The surface this nanobody covers is mostly helical. It mixes oily side chains with acidic ones and takes in a short loop running between helices. It belongs to a Ref family recombination enhancement nuclease from Gammaproteobacteria, and the sequence used may be just one domain of that protein. All structures and binding outcomes here are computed predictions, and none has been measured.

Target sequence: MSRKQKTKTEKQHLADVAELGCIACRMDGFIEFGECQATPHHITTGKGMGEMRSDFETIPLCYEHHQGKTISVHGTPEKFRMTFGKETDLLELTKQDLKELRAQKIGG

Starting nanobody: DVQLQASGGGSVQAGGSLRLSCVASQNISSFQFMGWYRQVPGSQRERVALITKVGPLYAGSVEGRFTISRDNAKNSIYLQMNNLKPEDSAVYYCRALGRRSYWGQGTQVTVSS

Backbone model:
């Protein structure tokens, strides 16, 4: 069976995560909530070997903090963790941001 | 809107201590995180310390010397700065992040050798 297409809910979730903007840049004070698009990063922390990634377990990162050479989850994972915290902690903060974003879109 | 008032800056000798305070005009428990940032003229503002629901985060240059804390009853956060060095001299700003960032006015910290 080929890989299934994402559901409408999964697509909307990833779009919402991207809309939040890079959480690392926001923590550093360079951007505000919703000022730029980010790439959803599927967290790997807490996953067993071969476990499928969930679109609902994503955090928003710009290219630099996602894959860059200076401080990024892929390029310098220990430096990223020391600077911005664990992926699971960032996921919890992202879920709280998503609640706020969605409340604004629905009017309440 | 949320208003933040930072205070506690001053001049001290290297090795000394200062405690910064930031008071919010409303309940701080709703913010995603709060923290302290610093800036010297001609440089980008840099993150010094954050306090989040999952704990504090510190810049490497201040780890072990600075402690951020929160008092929800007083709607305040604090930055205890120990063993200050001349490179810690800057204007310090507090920040609260909810739907958007709110920034306090700066408070000057000057550390002389």
């Amino acid at each position: 069976m080929s890989r299934k297409q994402k559901t409408k809910t999964e697509k909307q979730h990833l779009a919402d995560v991207a809309e939040l903007g890079c959480i690392a840049c926001r923590m550093d004070g360079f951007i505000e909530f919703g000022e730029c698009q980010a790439t959803p990063h599927h967290i790997t922390t807490g996953k067993g070997m071969g476990e499928m990634r969930s679109d609902f377990e994503t955090i928003p990162l710009c290219y630099e903090h996602h894959q860059g050479k200076t401080i990024s989850v892929h390029g310098t994972p220990e430096k990223f963790r020391m600077t911005f915290g664990k992926e699971t902690d960032l996921l919890e903060l992202t879920k709280q941001d998503l609640k706020e974003l969605r409340a604004q879109k629905i009017g309440g | 809107d949320v208003q933040l008032q930072a205070s506690g800056g001053g001049s001290v000798q290297a090795g000394g201590s200062l405690r910064l305070s930031c008071v919010a005009s409303q309940n701080i428990s709703s913010f995603q995180f709060m923290g302290w940032y610093r800036q010297v003229p001609g440089s980008q503002r840099e993150r010094v310390a954050l306090i989040t629901k999952v704990g504090p985060l510190y810049a490497g240059s201040v780890e072990g010397r600075f402690t951020i804390s929160r008092d929800n009853a007083k709607n305040s956060i604090y930055l205890q700065m120990n063993n200050l060095k001349p490179e810690d001299s800057a204007v310090y700003y507090c920040r609260a992040l909810g739907r958007r960032s709110y920034w306090g006015q700066g408070t000057q910290v000057t550390v002389s050798s």

Residues are numbered sequentially along each chain, with no antibody numbering scheme. Each design is built on and compared with the baseline, the best design so far.

The first change is S101T in the binder's CDR3, where serine hydrogen-bonds to target E32 through both backbone and side chain. Predicted binding stays about level, and the baseline stands. Threonine keeps only the backbone bond, which suggests the side-chain bond adds little.

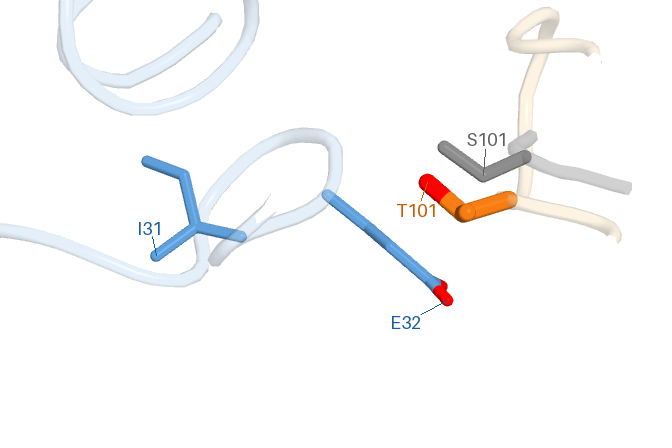
S101T beside target I31 and E32, with the old side chain in gray, the new one in orange and target residues in blue. Only one of the repeated predictions is pictured each time, with dashes for its possible hydrogen bonds; only those that persist from model to model count as bonds in the text.

S101G removes that same serine side chain from beside target E32 altogether. The modelled interaction gets stronger, and this becomes the baseline. The backbone bond survives. Binder Y37 and R95 now rest against target G29, and binder L97 against target R26, although R95 loses its bond to the R26 backbone and binder R99 its salt bridge to target E100. Glycine's flexibility may let the loop settle more comfortably.

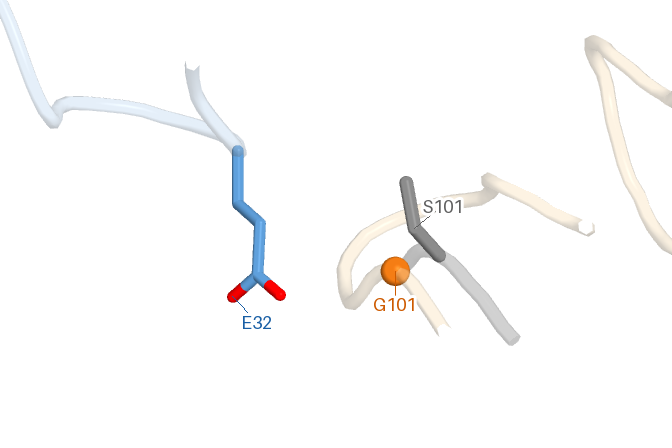
S101G with target E32.

Next comes T52N/G98H. Binder T52, in CDR2, lies against target L93, while the backbone of G98, in CDR3, bonds to target R26. Predicted affinity falls sharply. Asparagine still meets L93, but histidine loses the backbone bond and only grazes the target, and binder V54 comes off L93. Either change could be responsible.

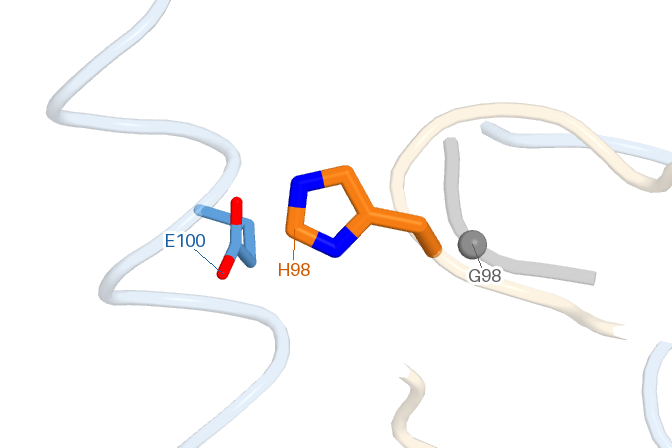
G98H with target E100.

K53P/L97V alters a CDR2 lysine that skims target L93 and Q96, and a CDR3 leucine that leans on target R26. Predicted binding is much weaker. Proline sits closer against L93 and Q96, while the shorter valine hardly reaches R26. Proline may strain its loop, or the lost reach may matter; the pair cannot tell us which.

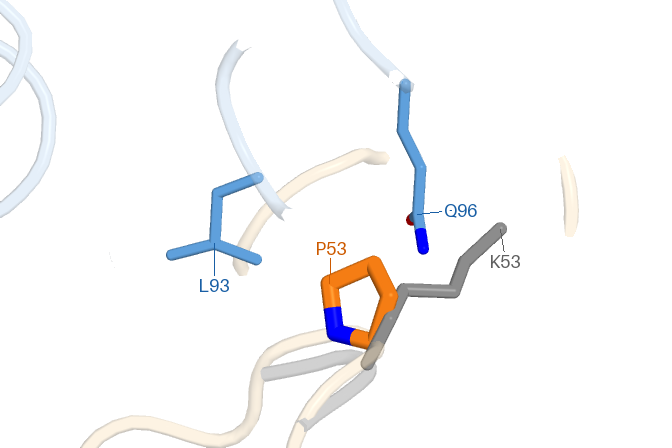
K53P with target L93 and Q96.

R100K swaps a CDR3 arginine that only brushes target E32. The modelled interaction is essentially unchanged. Lysine keeps the charge and is just as loosely engaged, as suits a position on the fringe of the interface.

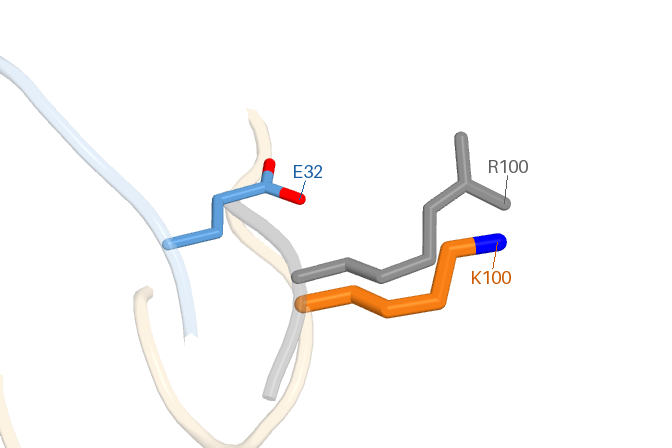
R100K with target E32.

In R95I/G98A, both sites are in CDR3: R95 lies against target G29, and G98 has its backbone bond to target R26. The pair is predicted to weaken binding. Alanine preserves that bond, but isoleucine finds no lasting contact, and binder G101 lets go of target E32. New bonds from binder Y37 to the target backbone do not compensate. Losing arginine's reach is a plausible cause, though it is not isolated here.

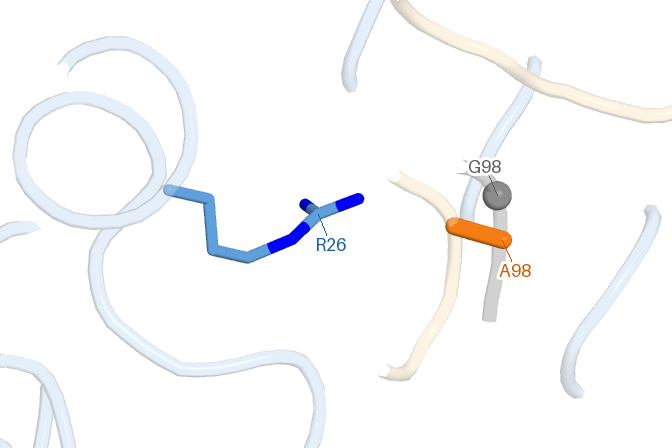
G98A with target R26.

L50R/R95G replaces the CDR2 leucine resting on target M27, along with the arginine against target G29. Predicted affinity drops steeply. The binder has no reliably modelled placement, so its contacts cannot be read. A charge would be an awkward partner for oily methionine, but removing the arginine could also contribute.

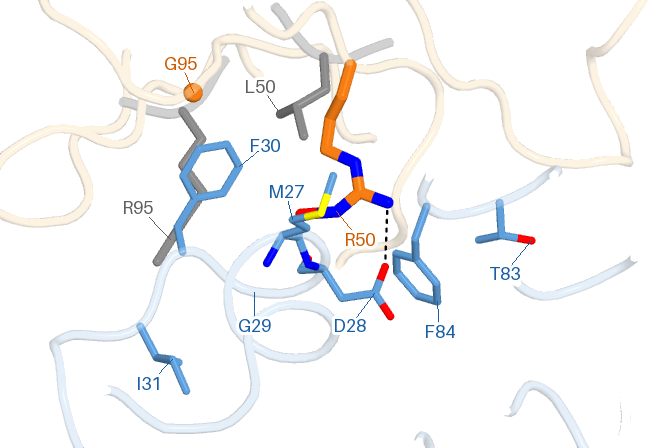
L50R/R95G with target M27, the D28 to I31 stretch, T83 and F84.

T52S trims a methyl group from the threonine touching target L93. Predicted binding holds roughly steady, so the baseline keeps threonine. Serine makes only glancing contact with L93, suggesting that this bit of packing is dispensable.

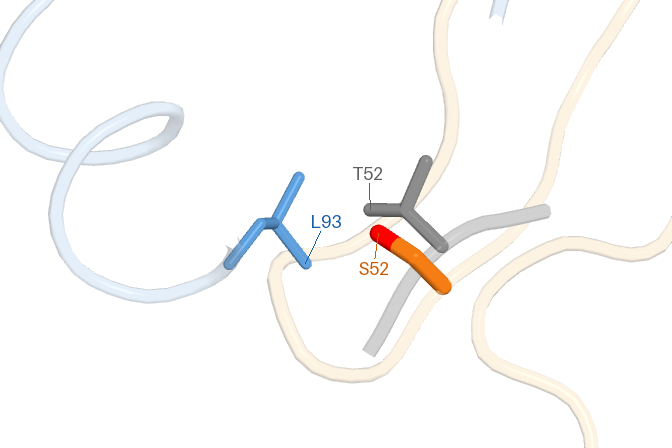
T52S with target L93.

Q32R changes a CDR1 glutamine that sits against target L93 and hydrogen-bonds to its backbone and to target D97. The modelled interaction gets far weaker. Arginine forms salt bridges with target D97 and E100, yet the L93 bond disappears, binder F33 leaves L93, and binder V54 leaves target E92. The longer side chain probably disturbs the fit along this helix by more than its charge repays.

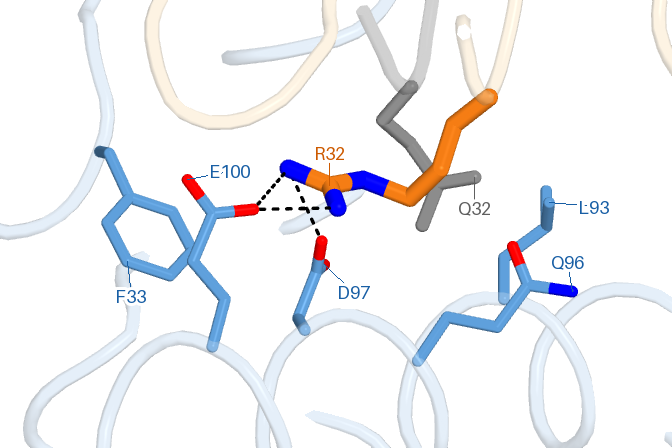
Q32R with target F33, L93, Q96, D97 and E100.

T52V returns to the threonine on target L93, exchanging its hydroxyl for a methyl. This is predicted to weaken binding greatly. Valine holds no steady contact, and neighbouring V54 loses target E92 and L93. Since serine is tolerated and the similarly shaped valine is not, the hydroxyl seems to matter, perhaps by supporting the shape of CDR2.

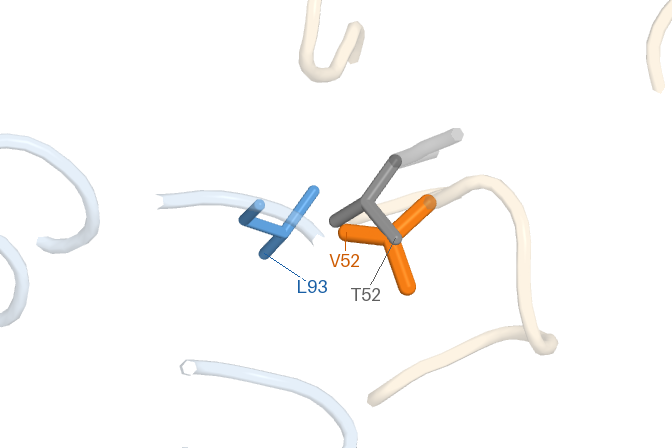
T52V with target L93.

L50Y/L57F puts aromatic rings in place of two CDR2 leucines, L50 on target M27 and L57 on target T83 and F84. Predicted binding is far weaker, and the complex cannot be modelled with confidence. One or both rings may be too bulky for this patch.

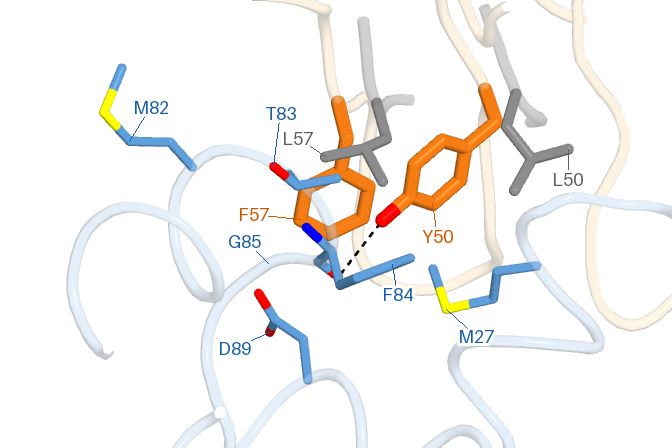
L50Y/L57F with target M27, M82 to G85, and D89.

R95T changes only the arginine beside target G29. Predicted affinity falls. Threonine makes no persistent contact, binder L97 slips off target R26, and G101 loses its bond to target E32. The resemblance to the isoleucine design suggests that arginine helps hold CDR3 against the target.

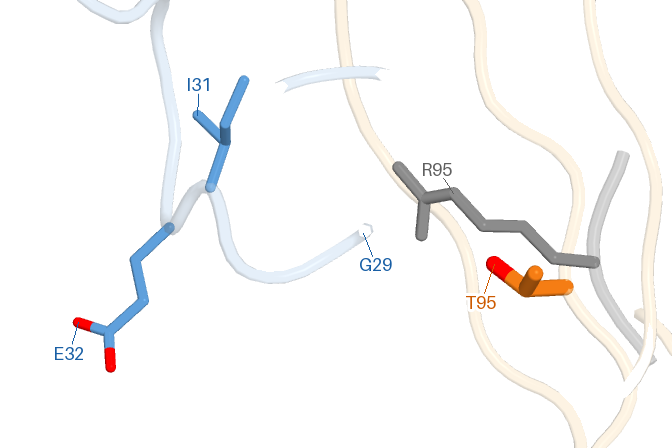
R95T with target G29, I31 and E32.

Q32N/F33Y alters two CDR1 neighbours. The glutamine bonds to target D97 and the L93 backbone, and the phenylalanine nestles among target I23, M27 and L93. Predicted binding is stronger, and both changes join S101G in the baseline. Asparagine keeps a bond to D97 and shifts its backbone bond to target Q96. Tyrosine gives up I23, stays on M27 and L93, and adds a hydrogen bond to D97. A ring with a polar tip seems well suited to this border between oily and acidic surface, though the credit belongs to the pair.

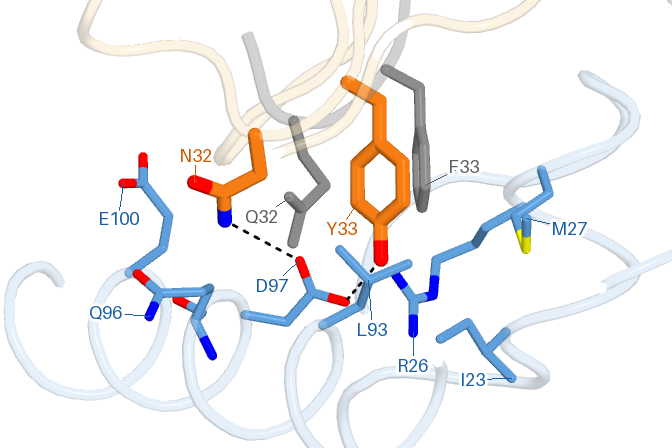
Q32N/F33Y with target I23, R26, M27, L93, Q96, D97 and E100.

G98A now appears alone, at a glycine that in this baseline just grazes target F33. Predicted affinity barely moves, and glycine stays. Alanine touches target E100 to no evident benefit. That tolerance points further toward R95I as the cost in the earlier pair.

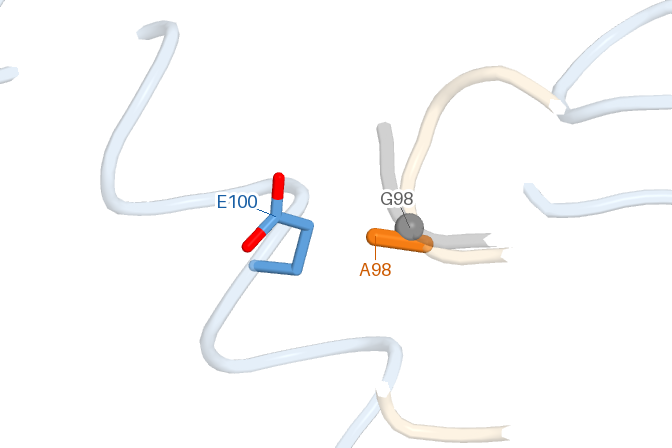
G98A with target E100.

G98D places an acid at the same lightly engaged glycine near target F33. The modelled interaction remains about as strong, leaving the baseline as it is. Aspartate sits near the like charge of target E100, and binder R99 loses contact with that residue. The contacts do not explain why this costs so little.

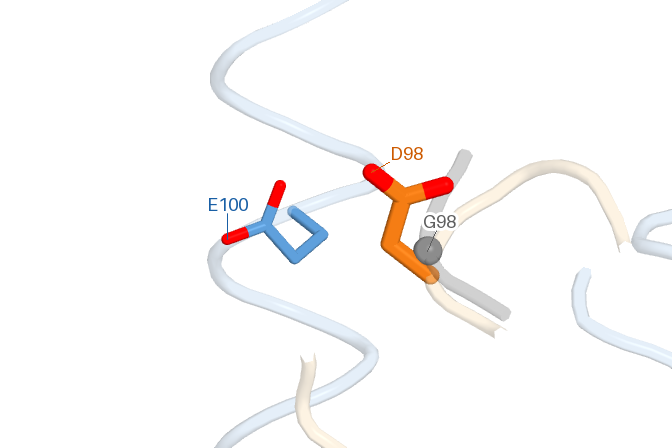
G98D with target E100.

R95D reverses the charge of the arginine lying on target G29. Predicted binding weakens. Aspartate has no stable partner, binder R99 leaves target E100 and Q104, and binder W103 leaves G29, despite a new salt bridge from binder R100 to target E32. Oily, polar and acidic replacements have all come up short at 95, so arginine's length and positive charge probably both suit this acid-flanked loop.

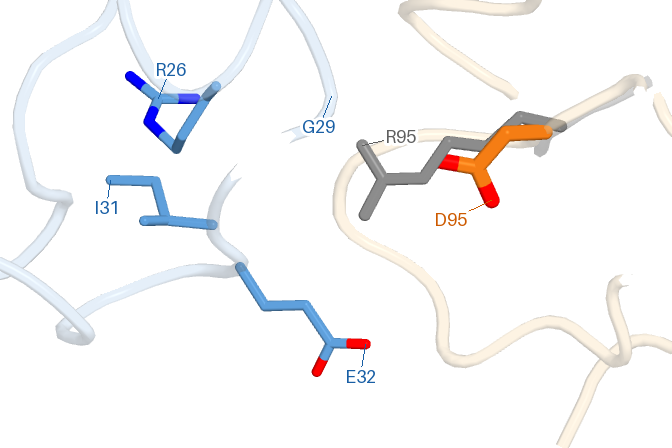
R95D with target R26, G29, I31 and E32.

R99L replaces the CDR3 arginine that lies along target E100 and Q104. The modelled interaction strengthens, and the change is kept. Leucine tucks against target F33, D97, E100 and L101, and its backbone bonds to target R26 and E100. Binder G98 regains its bond to R26, while R95 and W103 leave target G29. Leucine likely fills an oily recess that arginine missed, drawing the loop's backbone into bonding range.

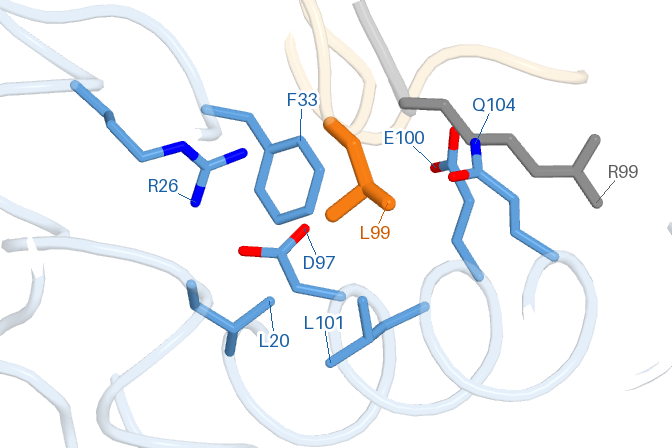
R99L with target L20, R26, F33, D97, E100, L101 and Q104.

The best design overall is therefore Q32N/F33Y/R99L/S101G. Its predicted binding is far stronger than the starting nanobody's, and its interface is modelled with confidence.

Final nanobody: DVQLQASGGGSVQAGGSLRLSCVASQNISSFNYMGWYRQVPGSQRERVALITKVGPLYAGSVEGRFTISRDNAKNSIYLQMNNLKPEDSAVYYCRALGLRGYWGQGTQVTVSS

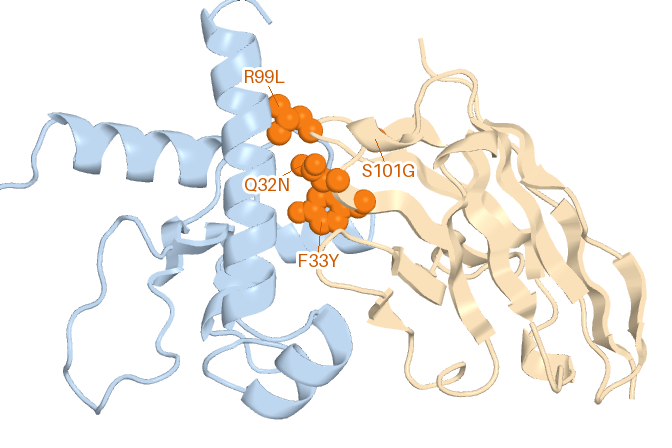
The final complex, with the target in pale blue, the binder in pale orange and side chains that differ from the start as orange spheres.

For this target, the predictions favor moderately sized oily side chains on the exposed hydrophobic patches: binder L50 on target M27, V54 on L93, L57 on F84, and L99 against F33 and L101. They favor neutral hydrogen-bonding partners for target D97, supplied by binder N32 and Y33, and a small hydroxyl-bearing residue at binder 52. In CDR3, they favor glycine at 101 and arginine at 95, which in the final model bonds to the target's R26 backbone and forms a salt bridge with E32, while binder L97 leans on R26. Framework residues Y37, Q44 and R47 meet the target around D28 and F30, though none was varied.

Binder 100 accepts lysine, and 98 accepts alanine or aspartate. The predictions argue against arginine at binder 32, valine at 52 and shorter residues at 95. Judging only from paired changes, they also discourage extra bulk at 50 and 57, proline at 53 and valine at 97. Acidic as this surface is, the models reward close fit more consistently than added positive charge.